# A minibinder for the sheet face of a head decoration protein

A lone tryptophan marks the binding site on this head decoration protein from Chloroflexota. It lies among strands bearing aromatic and aliphatic side chains, with charged residues and loops nearby.

Target sequence: MMQQEANGVKWMYGQVAVAAADDTDSDGAALDMQDYDGAFFVVPIEDSVATGVATLTAKQCDTSGGIYAALSGAVATATSATNDDLNTKLLIVDVYRPQERYLKANVKSVTANIAFGTLYQFAYKGRKSPVAQIAAEVAQLTCVASPAEA

Starting minibinder, 91 residues: SEEEEFEEIGKEVEKLEKEKKGKPKKVRKMVKHLKLIFKVFKKMIDSIKEKIEEKDDDDDDDYEEYKEKYKNLLNLSISILLIMIEVIKNQ

All structures and binding changes here are computed predictions, not measurements.

In the starting model, binder helix 2 lies across target Y120, V42 and L90, while helix 3 covers V9, W11, F122 and Y124. Each round mutates the baseline, the best design so far, and its mutations carry forward only if they improve on it.

## Helix 2 and the aromatic face

Round 1: With F41N and N72S included, the binder is predicted to underperform the baseline. Binder F41 rests against target F40, whereas asparagine finds no steady partner, and the binder shifts. Position 72 has no lasting contact either way, so the lost hydrophobic contact at 41 is the likelier cause.

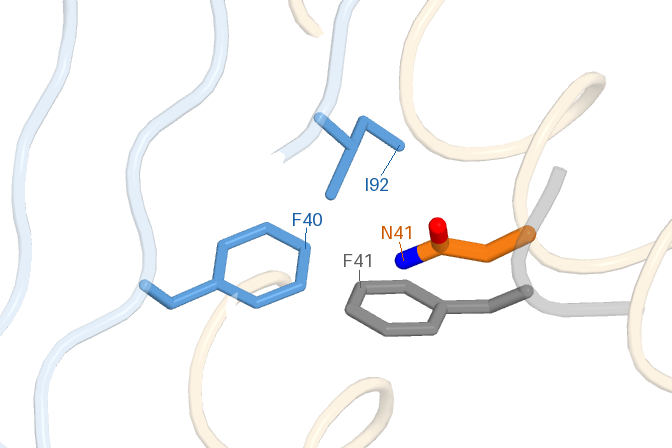
F41N beside target F40 and I92, with the old side chain gray, the new one orange and target residues blue. In every panel, a dashed line is a polar contact in that particular model; the text follows the consensus of the predictions, so the two can differ.

Round 2: The modeled pair is H33W and N90M, and it appears to impair binding severely. In the baseline, binder H33 lies against target P44 and hydrogen-bonds to E46 and Y120, while binder N90 bonds to the backbone of target Q140. The variant cannot be placed reliably, so crowding by tryptophan is only a possible explanation.

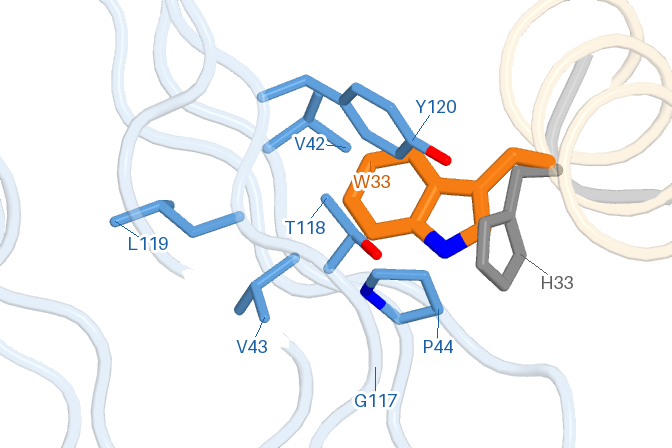
H33W laid onto the baseline pose, near target P44, T118 and Y120.

Round 3: Predicted binding for the H33W and M84R variant seems far weaker than for the baseline. No dependable arrangement emerges. Binder M84, on helix 3, normally sits against target W11 and Y120, and burying a charge there could add to any cost of replacing the histidine.

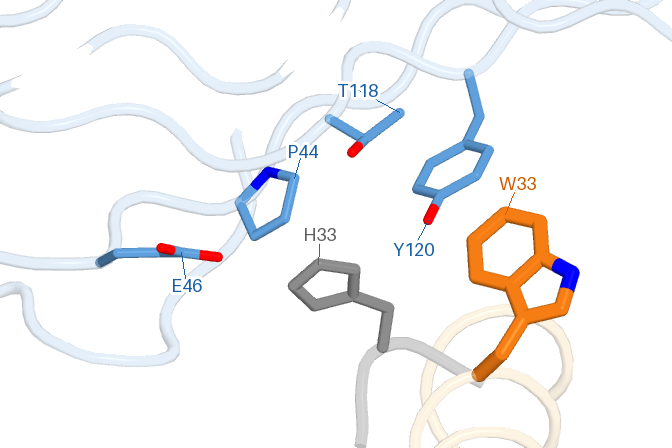
H33W with target P44, E46, T118 and Y120.

Round 4: As long as it carries H33S and I37E, the binder is expected to fall far below the baseline. Its placement is uncertain. Serine may be too short for the histidine's hydrogen bonds, and glutamate brings a charge to where binder I37 meets the nonpolar target residues V42 and L90.

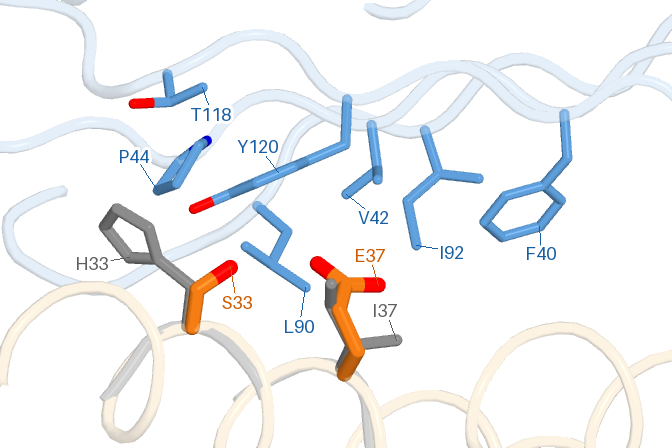
H33S and I37E laid onto the baseline pose, near target V42, P44, L90 and Y120.

## Helix 3 and the neighboring helix 2 contacts

Round 5: Modeled together, L76Y and M84V appear to weaken binding greatly. Binder L76 ordinarily meets target Y124, and binder M84 reaches W11 and Y120. A bulkier residue at one and a shorter, branched one at the other may spoil the fit, though no trustworthy structure shows this.

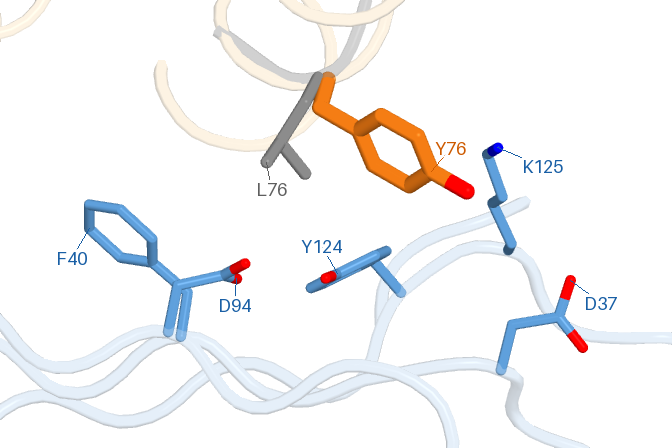
L76Y laid onto the baseline pose, near target F40, D94 and Y124.

Round 6: Computed binding for the H33D and L82Q variant seems about level with the baseline, which stays. Binder D33 keeps a hydrogen bond to target Y120 but sits near the like-charged E46, whose salt bridge passes from binder K32 to K29. Position 82 trades contact with target M2 for a graze of A6. Histidine itself therefore looks dispensable at 33.

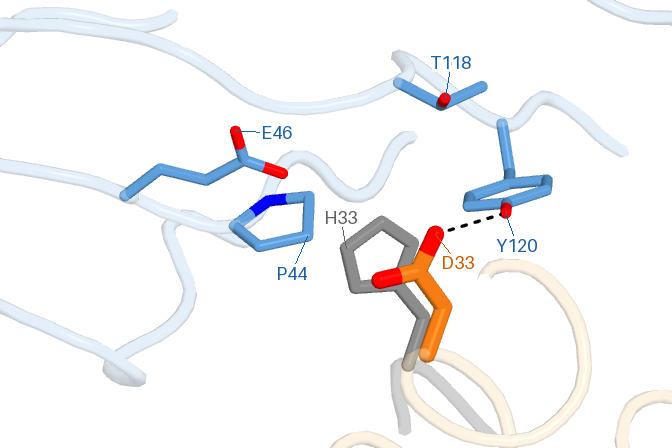
H33D with target P44, E46, T118 and Y120.

Round 7: With L76Q, I78L and E86S included, the binder is predicted to trail the baseline. The original residues contact target Y124, E5 and L141 respectively, and E86 also hydrogen-bonds to target Q3. The variant's position is unresolved, but a polar residue at 76 or a shortened one at 86 could be responsible.

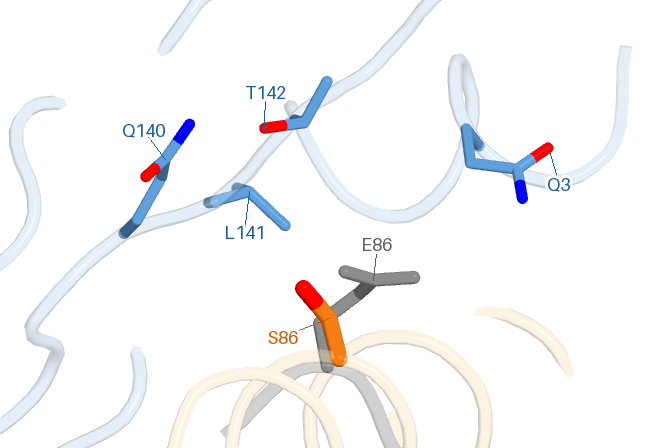
E86S with target Q3, Q140 and L141.

Round 8: The modeled mutations are L76I and S79K, and they appear to impair binding sharply. Binder S79 fits against target V9 and hydrogen-bonds to the backbone of target E5. Lysine may be too long for that space, and isoleucine may meet target Y124 less well than leucine. The complex is too uncertain to separate these ideas.

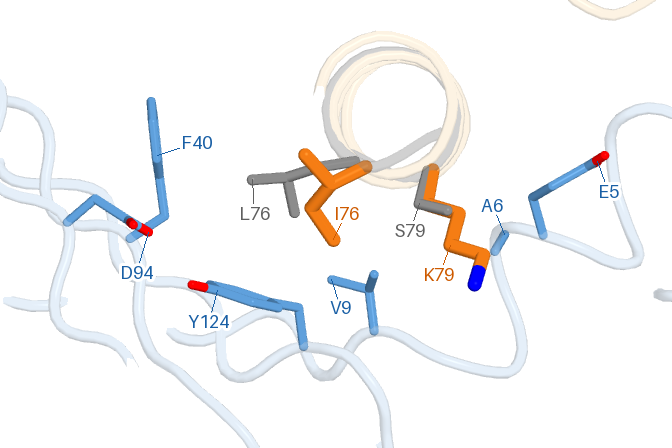
S79K and L76I laid onto the baseline pose, near target E5, V9, F40 and Y124.

Round 9: Predicted affinity for the E5K, S79W and M84Y variant seems much lower than for the baseline. Binder E5, on helix 1, lies near the target's own E5, so reversing its charge could relieve repulsion. Any benefit is presumably outweighed by large rings at the close contacts 79 and 84, although no clear binding mode emerges.

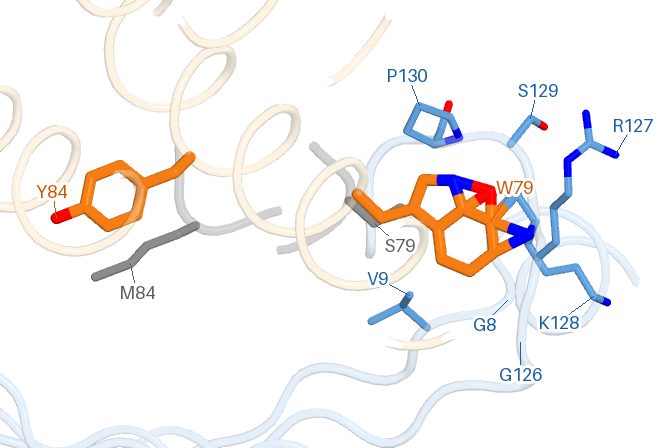
S79W and M84Y with target V9, R127, K128 and P130.

Round 10: Carrying M30I and F41I, the binder is expected to underperform the baseline. On helix 2, M30 lies against target W11 and Y13, whereas I30 only brushes Y13 and Y120. Binder I41 loses target F40, and binder M84 loses Y120. Both replacements are hydrophobic, which suggests that shape and reach also matter.

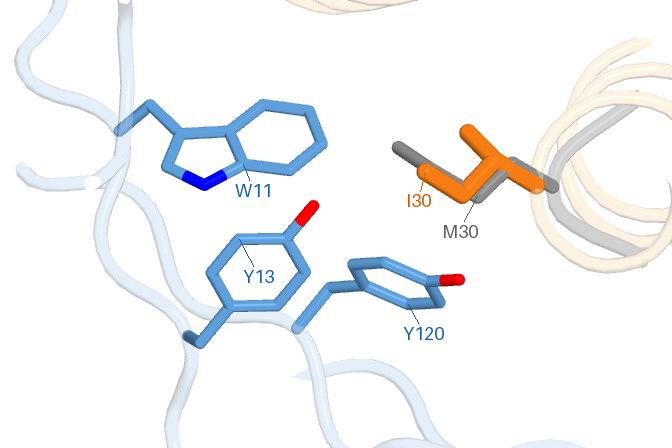
M30I with target W11, Y13 and Y120.

Round 11: The modeled pair is S79D and I83A, and it appears to weaken binding. The binder sits differently, with D79 hydrogen-bonding to target N7 in place of the E5 backbone. Binder I83 spans target V9, W11 and F122, but alanine reaches only A6 and V9, plausibly leaving the aromatic rings poorly covered.

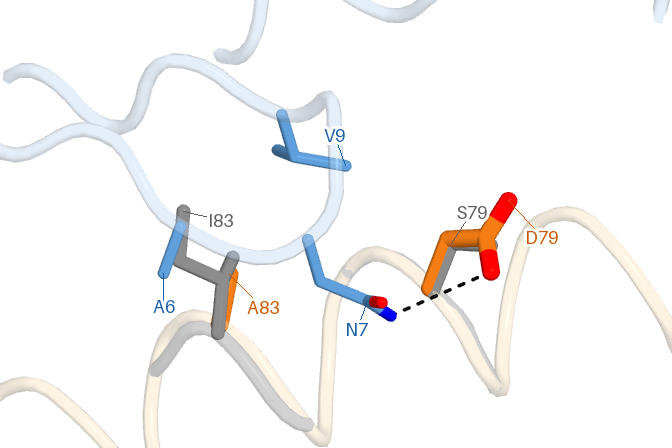
I83A and S79D near target A6, N7 and V9, with the old binder laid onto the new pose.

Round 12: Computed binding for the S79N, I80R and M84R variant seems far weaker than for the baseline. Binder I80 normally covers target F40 and F122, next to where M84 meets W11 and Y120. The variant has no reliable placement, probably because two arginines suit this aromatic patch badly. The effect of S79N cannot be separated.

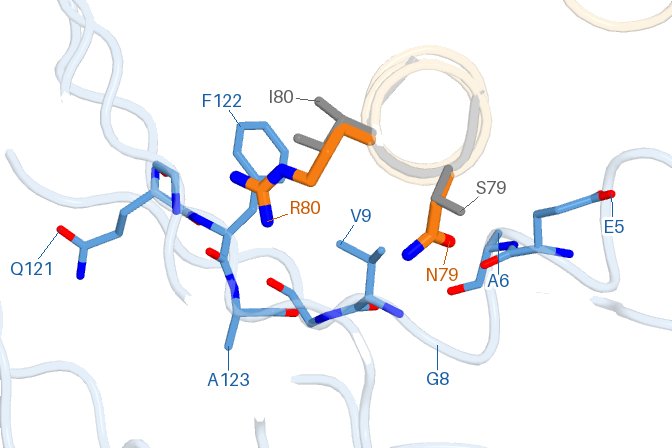
S79N and I80R laid onto the baseline pose, near target E5, V9, F40 and F122.

Round 13: With H33M, L82E and N90S included, the binder is predicted to fall far short of the baseline. Methionine cannot reproduce the histidine's hydrogen bonds, glutamate puts a charge beside target M2, and serine may miss the target Q140 backbone. Without a credible structure, each remains a conjecture.

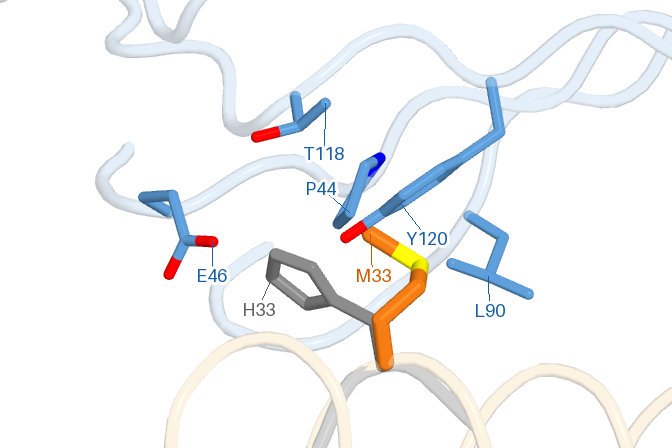
H33M laid onto the baseline pose, near target P44, E46 and Y120.

Round 14: Modeled together, H33D, K69Q and I83L appear to enhance binding, and all three enter the baseline. Binder L83 keeps target V9 and W11 while exchanging F122 for Q4. Binder Q69 reaches target V131, where lysine had no steady contact. D33 again bonds to target Y120, with binder K29 taking over the salt bridge to E46.

The binder also shifts, moving its V40 from target I92 toward E137 and V138. Since H33D was part of a neutral pair in round 6, the gain may come from 69 or 83, but neither is isolated.

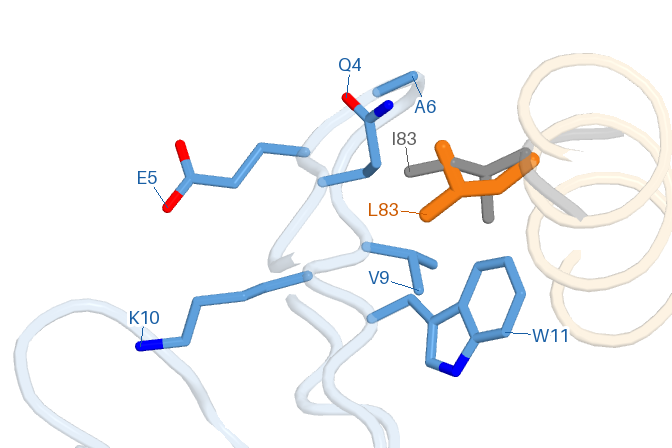
I83L near target Q4, V9 and W11, with the old binder laid onto the new pose.

## Helix 2 beside the target's C-terminal loop

Round 15: Predicted binding for the F41L and S47A variant seems stronger than for the baseline, and both mutations are kept. Binder L41 only skims target F40, position 47 moves its faint contact from target I134 to Q133, and binder M84 loses W11. These contacts do not explain the gain. Leucine and alanine both favor helices, so a steadier helix 2 is one possibility.

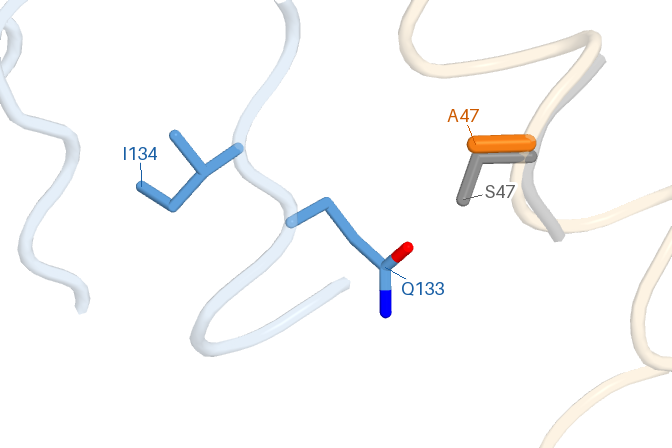
S47A with target Q133 and I134.

Round 16: With V40G and N90Q included, the binder is expected to outbind the baseline, and both carry forward. Binder V40 rests against target L90, E137 and V138, whereas glycine merely grazes L90 and V138, and binder L36 loses L90. Binder Q90 brushes target Q4, where N90 by now has no steady partner. Removing valine might let the helix settle nearer the loop, but the contacts give no clear reason.

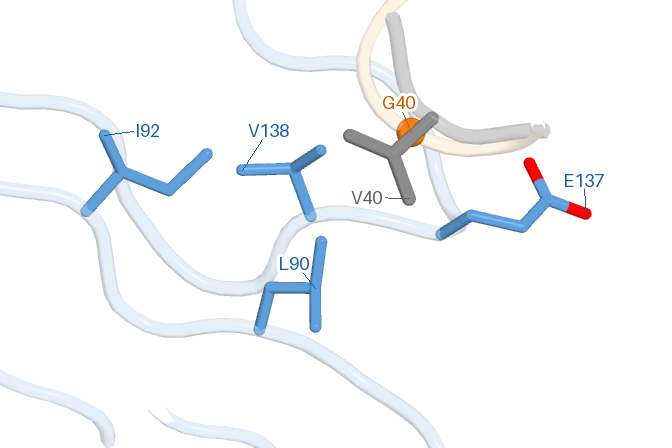
V40G with target L90, I92, E137 and V138.

## The whole interface

The best design is that of round 16, combining H33D, V40G, F41L, S47A, K69Q, I83L and N90Q. It is predicted to bind far better than the start, and its interface is modeled with confidence.

Final sequence: SEEEEFEEIGKEVEKLEKEKKGKPKKVRKMVKDLKLIFKGLKKMIDAIKEKIEEKDDDDDDDYEEYKEQYKNLLNLSISILLLMIEVIKQQ

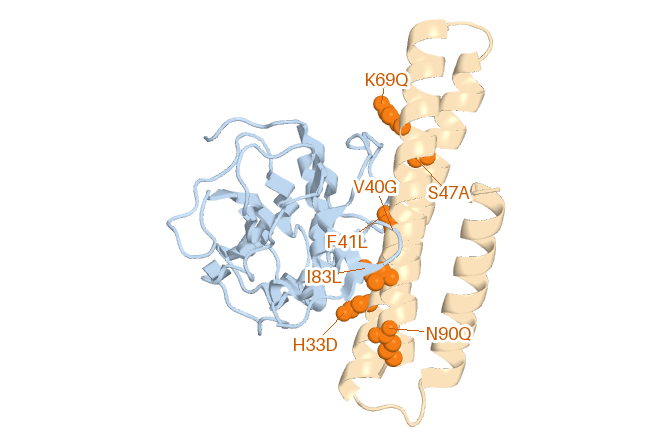
The final complex, with the target pale blue, the binder pale orange and side chains that differ from the start as orange spheres.

The predictions favor aliphatic binder side chains over the target's aromatic face: L76 and I80 against target F40, and L83, M84 and V87 around W11. On helix 2, I37 covers target V42 and Y120, and M44 meets I92, V138 and L141. Two small polar residues complete the center: binder D33 hydrogen-bonds to target Y120, and S79 to target R127.

At the rim, the favored design pairs binder K29, K43 and E68 with target E46, E137 and K128 in salt bridges, and sets Q69 against target V131. It has small residues at 40 and 47, facing the loop, and leucine at 41, where variants carrying asparagine or isoleucine fare worse.

The predictions argue against charges at binder 37, 80 or 84, alanine at 83, and tryptophan, methionine or serine at 33. Every variant replacing L76, S79 or M84 also loses ground. All these mutations come in combinations, so the preference at any single position remains an inference.